# Interface edits in a minibinder against a BlaI/MecI/CopY regulator

The target was a BlaI/MecI/CopY family transcriptional regulator from Peptostreptococcaceae.

Target sequence: MNFNIKRLPDGEFSIMKIIWGLNPPITTHDISQSSNFDVNLKPQTVLTILARLTEKGFLTSERKGKERLYTPIISEKEYLDIETGDFLHRYSGNSMGSLIKTLCNESKLTKQDLDDLKIWFSKKE

Starting minibinder sequence: MSVEEKLYAALEMPPEERLRRLEAYRDIVEEMIRERGISDGLIHLLGFLIGAIAEAREKIREEARQ

A model of the two together, with the target as the first chain:
């Protein structure tokens, strides 16, 4: 089965991040009890996100009584390896120095990201 | 120094310091992703850092065989 492993929107990634920190099988109650859960998310929004994640191949779900149980199909490490691997594969013949030019000159980092990275990297120097 | 200049400077370091610096940068980018979510830029930067770390580790192994 081919899974559609594409970049997750921020809301979906935040929910997956919570799920990856829990022991499957996982309910919506388990998600809402996480310290990382955005209490402003309405229950219907969480259900919509879970349905999208299931459709995209990140979760399996099964109904047990009144509730759905969710189980992640891939780990956080596997997801990040896939996402970062696409970049490395596209430029696999290039030196690390040449990749810096591609990374910085293609303007995929926002100005706010660049400003913050400049400061945060300086703290580790 | 800009982010671009910082990345070049890190690659010019001796392999052990390069690795330590790149691992610190990788940890920062992972934290930004956790706080702000994924973007193309942050994922590509993370991918670059992972590749550069692997290359630094290989260089350390090569020098240990001398």
């Amino acid at each position: 089965m081919n899974f559609n492993i594409k970049r997750l929107p921020d809301g979906e990634f935040s929910i997956m991040k919570i799920i990856w920190g829990l022991n499957p099988p996982i309910t919506t109650h388990d998600i809402s009890q996480s310290s990382n859960f955005d209490v402003n998310l309405k229950p219907q929004t969480v259900l919509t996100i879970l349905a999208r994640l299931t459709e995209k191949g990140f979760l399996t779900s099964e109904r047990k009584g009144k509730e759905r149980l969710y189980t992640p199909i891939i780990s956080e490490k596997e997801y990040l390896d896939i996402e970062t691997g696409d970049f490395l594969h596209r430029y696999s013949g290039n030196s690390m120095g040449s990749l810096i030019k591609t990374l910085c000159n293609e303007s995929k980092l926002t100005k706010q990201d660049l400003d913050d990275l400049k400061i945060w990297f300086s703290k580790k120097e | 120094m800009s982010v671009e200049e910082k990345l070049y400077a890190a690659l010019e370091m001796p392999p052990e310091e390069r690795l330590r610096r790149l691992e610190a940068y990788r940890d920062i980018v992972e934290e930004m992703i956790r706080e702000r979510g994924i973007s193309d830029g942050l994922i590509h930067l993370l991918g670059f850092l992972i590749g550069a770390i692997a290359e630094a580790r290989e260089k350390i192994r090569e020098e240990a065989r001398q």

All structures and binding outcomes described here came from computation, not from experimental measurement.

## R34Y

Binder R34, in helix 2, only grazed target K17. Its replacement by tyrosine was predicted to destabilize the complex, and the starting design remained the running best. Y34 stayed just as peripheral, and binder I43 gained contact with target L80, so the contacts did not explain the decline.

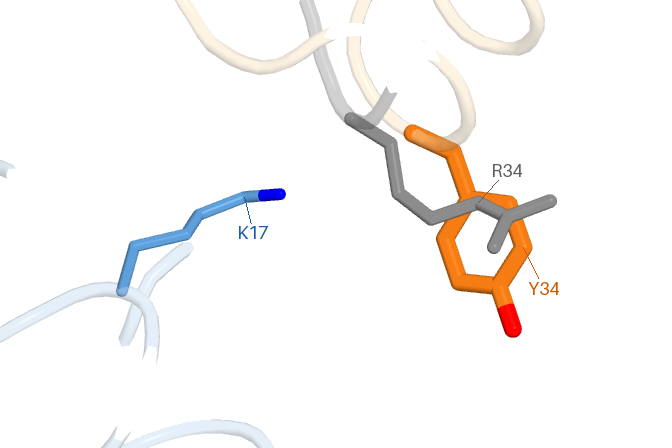
R34Y beside target K17, with the old side chain gray, the new one orange and target residues blue. Dashes in these pictures mark polar contacts in a single prediction; the description keeps to bonds found in a majority of the models.

## L7I/E35F

Binder L7 in helix 1 lay against target I100, while E35 in helix 2 brushed target W120. The modelled interaction became much weaker, with no reliable placement of the binder. A β-branched isoleucine may have fitted poorly, or phenylalanine may have been left exposed; the effects were not separated.

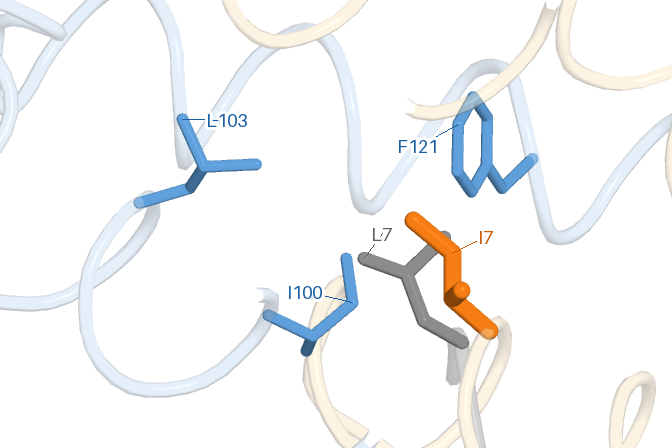
L7I with target I100, L103 and F121.

## L45R

Binder L45, in helix 3, nestled against target L103 and L117. The arginine variant was predicted to bind far worse. No dependable bound arrangement emerged, probably because burying a charge between these leucines would strip it of water without adequate compensation.

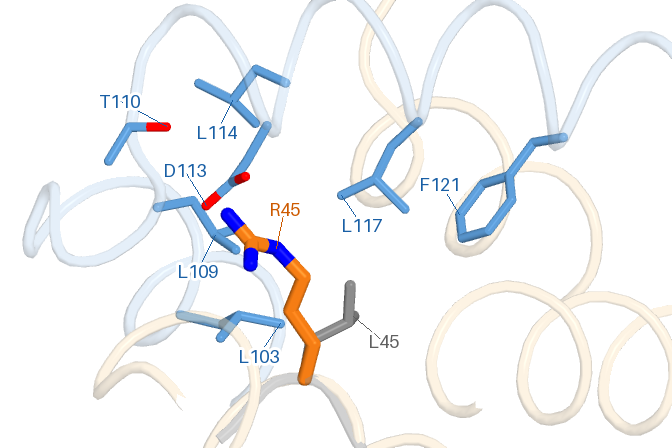
L45R, overlaid on the earlier pose, among target residues including L103, L109 and L117.

## R21M/E55Y

Binder R21 in helix 2 contacted target E125, and E55 in helix 3 contacted target M96. Predicted binding was sharply reduced, and the docking geometry became uncertain. Removing a positive charge beside target E125, or adding a bulky ring beside M96, could have been responsible.

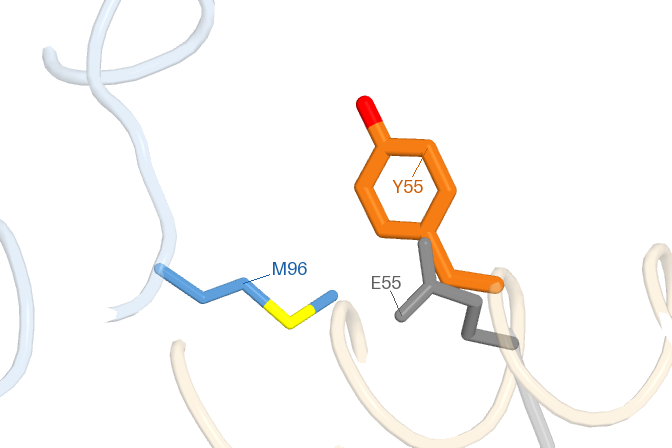
E55Y next to target M96.

## I43Q/G51I

In binder helix 3, I43 rested on target E83 and T84, whereas G51 scarcely reached target L88 and M96. Together, the edits were expected to reduce affinity.

The binder shifted: Q43 had no consistent partner, and I51 met target F87. Binder E31 and E35 gained target W120, but I38 lost target F13 and Y79. Either lost nonpolar packing at position 43 or added bulk at 51 might have displaced the helix.

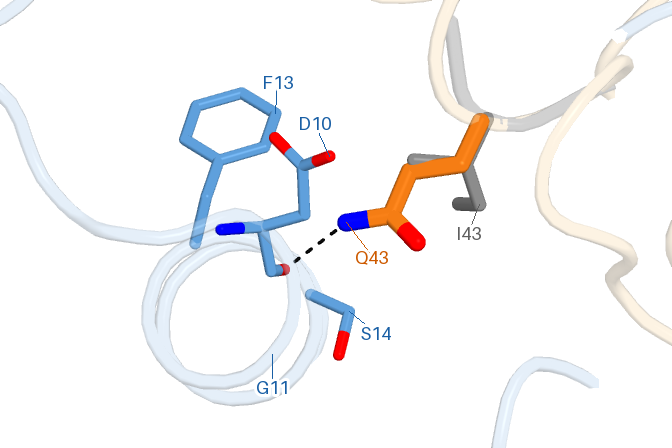
I43Q with target D10, G11, F13 and S14, the old binder overlaid on the new pose.

## E4D/M32A

Binder E4 in helix 1 touched target I100 and C104, and M32 in helix 2 touched target D113 and L117. Shortening both was predicted to destabilize the complex severely. The variant could not be placed with confidence, perhaps because one or both side chains no longer reached their partners.

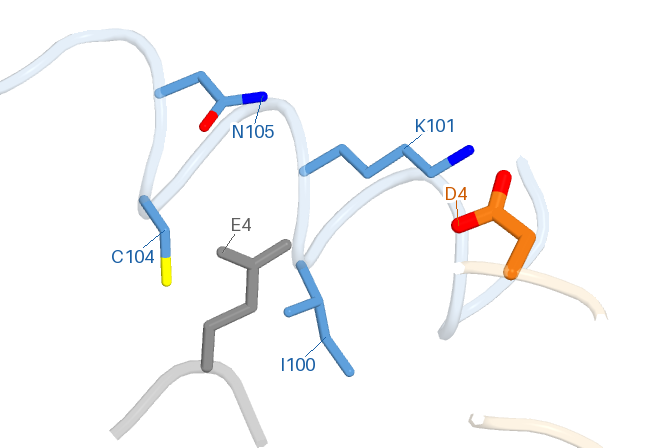
E4D, overlaid on the earlier pose, with target I100, K101, C104 and N105.

## Y25W

Binder Y25, in helix 2, leaned on target F121 and hydrogen-bonded to target E125. With tryptophan, the modelled interaction got weaker. W25 kept the packing but not the hydrogen bond, and binder E4, K6 and M32 also lost contacts. The tyrosine hydroxyl therefore seemed more useful than a larger ring.

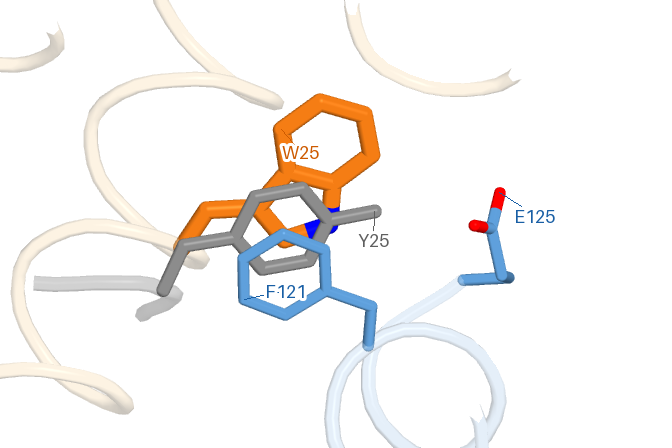
Y25W with target F121 and E125.

## G41W

Binder G41, in helix 3, made only glancing contact with target L103, K108 and L109. Tryptophan left predicted binding essentially unchanged and was not kept.

W41 lay against target L103, S107, L109 and L117 and hydrogen-bonded to the L103 backbone. However, binder F48 lost target L103, V3 lost target L114, and M32 lost target D113. The ring apparently traded existing packing for new packing.

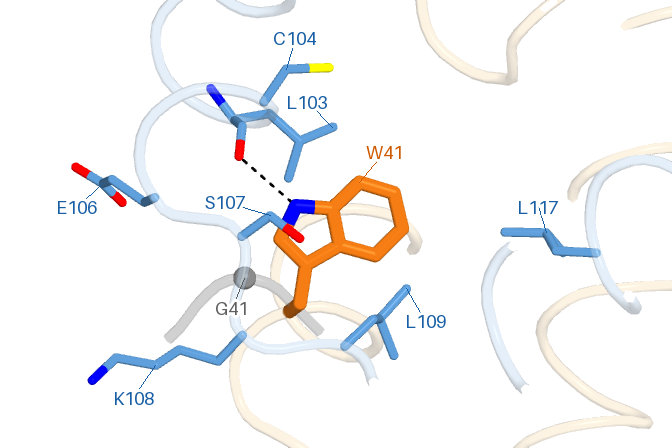
G41W among target residues including L103, S107, L109 and L117.

## Y8G/V29I

Binder Y8 in helix 1 covered target G97 and I100 and hydrogen-bonded to the G97 backbone; V29 in helix 2 contacted target F121. This variant was predicted to bind much worse, and its position was unresolved. Glycine removed the ring and may have loosened the helix, although crowding by isoleucine could not be excluded.

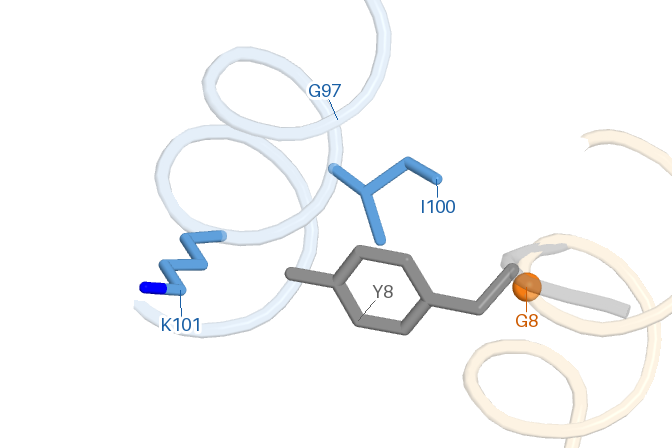
Y8G, overlaid on the earlier pose, with target G97, I100 and K101.

## E31K

Binder E31, in helix 2, had no persistent target contact. Reversing its charge was expected to leave affinity about the same, and the edit was not retained. K31 likewise found no steady partner, suggesting that charge mattered little here.

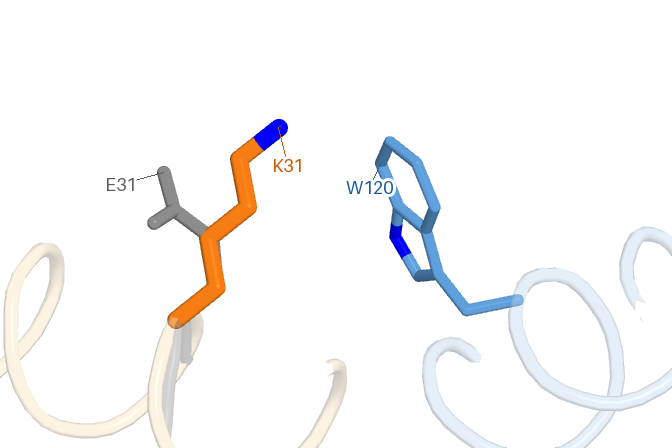
E31K with target W120, the old binder overlaid on the new pose.

## Y8H

This edit addressed binder Y8 alone, with its packing against target G97 and I100 and its bond to the G97 backbone. Predicted binding was reduced. H8 touched the same residues without the hydrogen bond, and binder K6, M32 and I38 lost contacts. The smaller, more polar ring plausibly covered this patch less well.

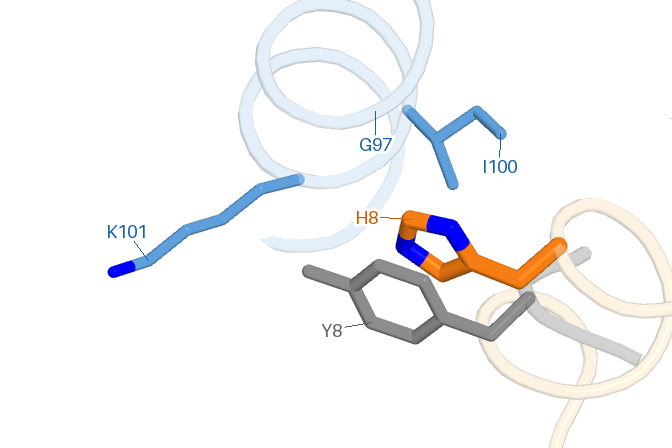
Y8H with target G97, I100 and K101.

## L42Y/F48S

In binder helix 3, L42 contacted target L109 and D113, while F48 sat among target M96, L99, I100 and L103. The pair was expected to reduce affinity greatly, and gave no trustworthy complex. Serine probably left the hydrophobic patch unfilled, though the larger tyrosine may also have interfered.

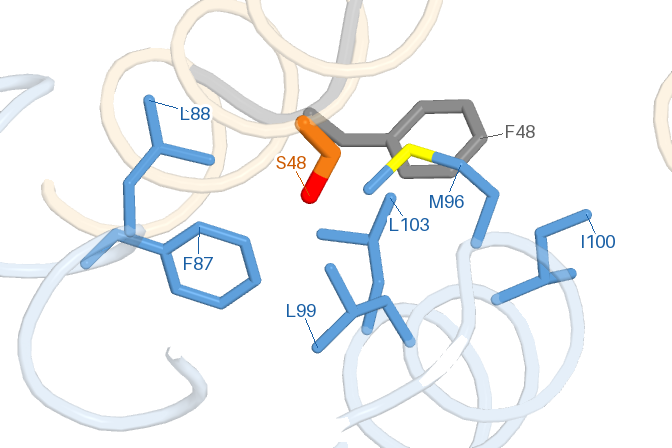
F48S, overlaid on the earlier pose, with target residues including M96, L99, I100 and L103.

## R34L/R36Y

In binder helix 2, R34 skimmed target K17, and R36 formed salt bridges with target D113 and D116. The modelled interaction weakened drastically, leaving the binding mode undefined. Tyrosine could not supply those salt bridges, a plausible cause, but position 34 had also been sensitive to an edit on its own.

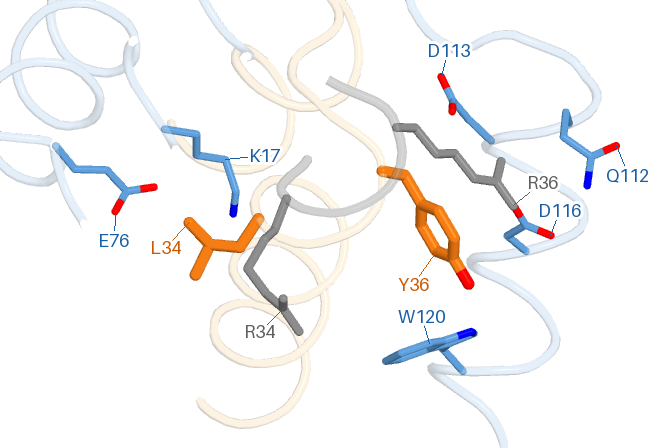
R34L/R36Y with target residues including K17, D113 and D116.

## I28V/L49F

Binder I28 in helix 2 touched target W120, F121 and K124, whereas L49 in helix 3 had no steady partner. Predicted binding was improved, and this variant became the running best.

V28 preserved the isoleucine's contacts, F49 reached target F121, and binder E31 gained target W120. Aromatic packing against F121 offered a likely explanation, with the smaller valine perhaps making room, but neither edit was tested alone.

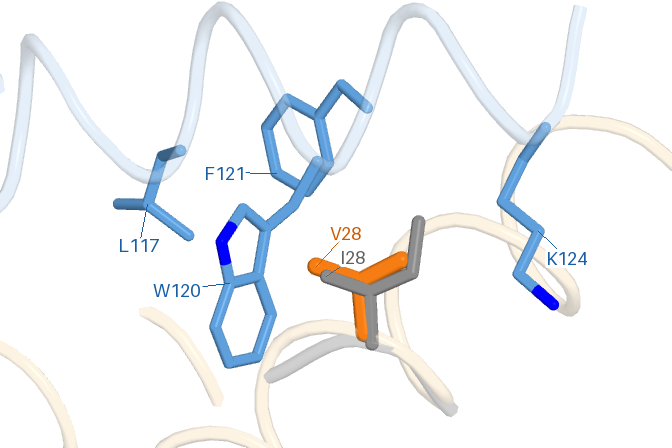
I28V with target L117, W120, F121 and K124, the old binder overlaid on the new pose.

## V28E

The newly introduced binder V28 lay against target W120, F121 and K124. Glutamate there was predicted to destabilize the complex strongly, and no reliable pose was found. Despite the nearby lysine, this largely aromatic surface appeared to accept isoleucine or valine but not a carboxylate.

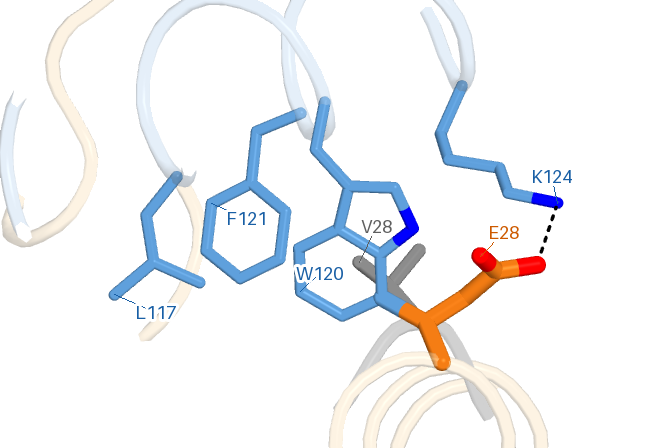
V28E with target L117, W120, F121 and K124.

## I38D/F48M

Binder loop residue I38 contacted target F13, E76 and L80, and its backbone hydrogen-bonded to target K17. Binder F48 contacted target M96, I100 and L103. The variant was predicted to bind far worse, with no clear docking geometry. Aspartate may have been disfavored beside nonpolar residues and acidic E76, while flexible methionine may have substituted poorly for the ring.

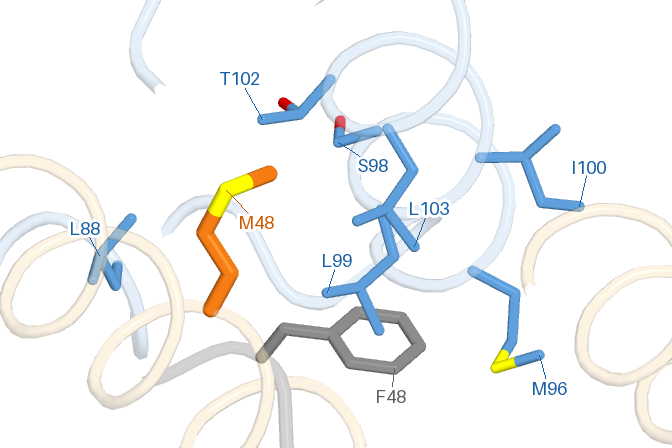
F48M with target residues including M96, I100 and L103.

## M32L/G47A

Binder M32 in helix 2 lay against target D116, L117 and W120, and G47 in helix 3 only brushed target T84, F87 and L88. The modelled interaction got stronger, and both edits joined the running best.

L32 retained target L117 and W120, while A47 settled against target T84 and F87. Alanine may have filled a small gap and steadied the helix, and leucine may have packed with less loss of flexibility. Their separate contributions were unknown.

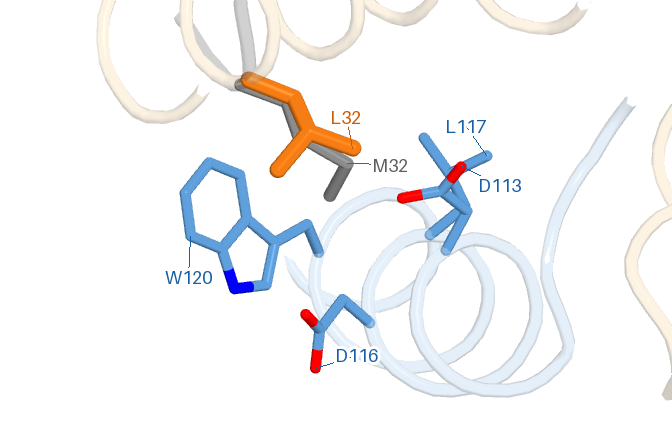
M32L with target D113, D116, L117 and W120.

## D40H

In the running best, binder D40 in helix 3 formed a salt bridge with target K108 but sat near the like charge of target D10. Histidine was expected to enhance affinity and was carried forward.

H40 fitted against target R7, F13, Y79 and E83 and hydrogen-bonded to Y79. Hydrogen bonds also appeared between binder H44 and target E83, and between the binder I38 backbone and target K17. Relief of repulsion, together with ring packing, probably outweighed the lost salt bridge.

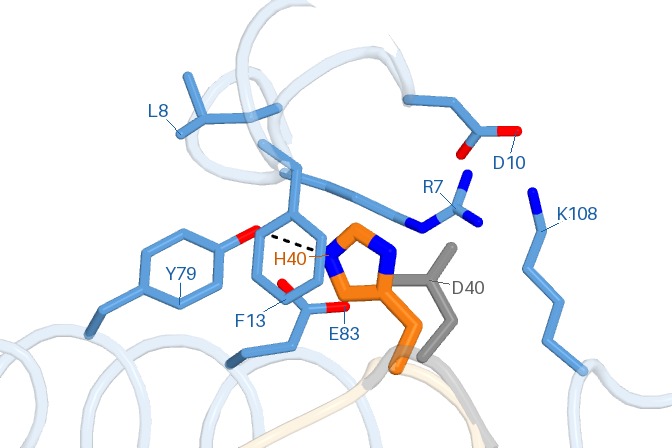
D40H with target residues including R7, D10, F13, Y79, E83 and K108.

## K6Q/Y8D

In binder helix 1, K6 lay along target K118 and F121, hydrogen-bonded to S122 and formed a salt bridge with E125. Binder Y8 rested on target I100. Predicted binding was greatly reduced, and the edits were discarded.

Q6 only grazed the lysine's former partners. D8 hydrogen-bonded to the target G97 backbone but no longer covered I100. That bond apparently could not offset the combined loss of charge pairing and packing.

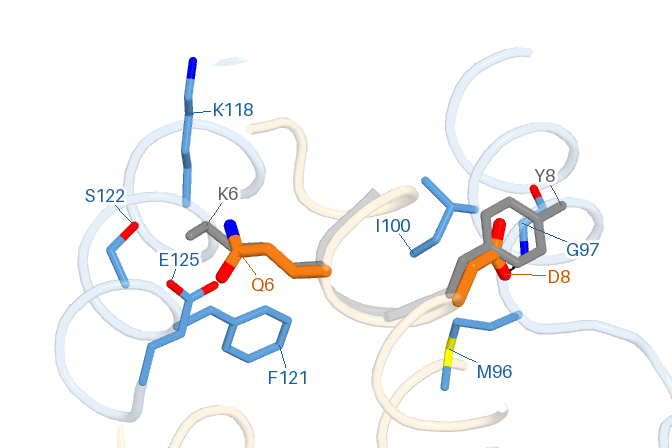
K6Q/Y8D with target residues including G97, I100, K118, F121, S122 and E125.

## I28V/M32L/D40H/G47A/L49F combined

The overall best design carried these five edits and was predicted to bind far better than the starting design, with a confidently modelled interface.

Final sequence: MSVEEKLYAALEMPPEERLRRLEAYRDVVEELIRERGISHGLIHLLAFFIGAIAEAREKIREEARQ

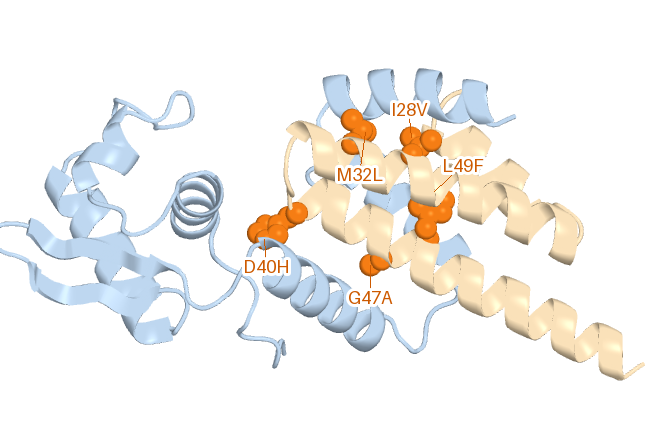
The final complex, with the target pale blue, the binder pale orange and side chains differing from the start as orange spheres.

## What the predictions favored

The predictions favored a broad nonpolar binder face: L7, Y8 and F48 around target I100, L32 and L45 against target L117, and V28, V29 and F49 against target F121. Binder I38 and I43 covered target Y79 and L80, with a small A47 against target T84 and F87. Aliphatic side chains suited positions 28 and 45, and large aromatic rings appeared to suit 8, 48 and 49, although many positions were probed only in pairs.

Around this face, the favored polar groups had specific partners: binder K6 and Y25 with target E125, R36 with target D113 and D116, and H40 with target Y79. The predictions argued against arginine at binder position 45, acids at 28 or 40, and shrinking well-packed side chains. Extra bulk, as at position 41, brought no predicted benefit when other contacts were lost in exchange.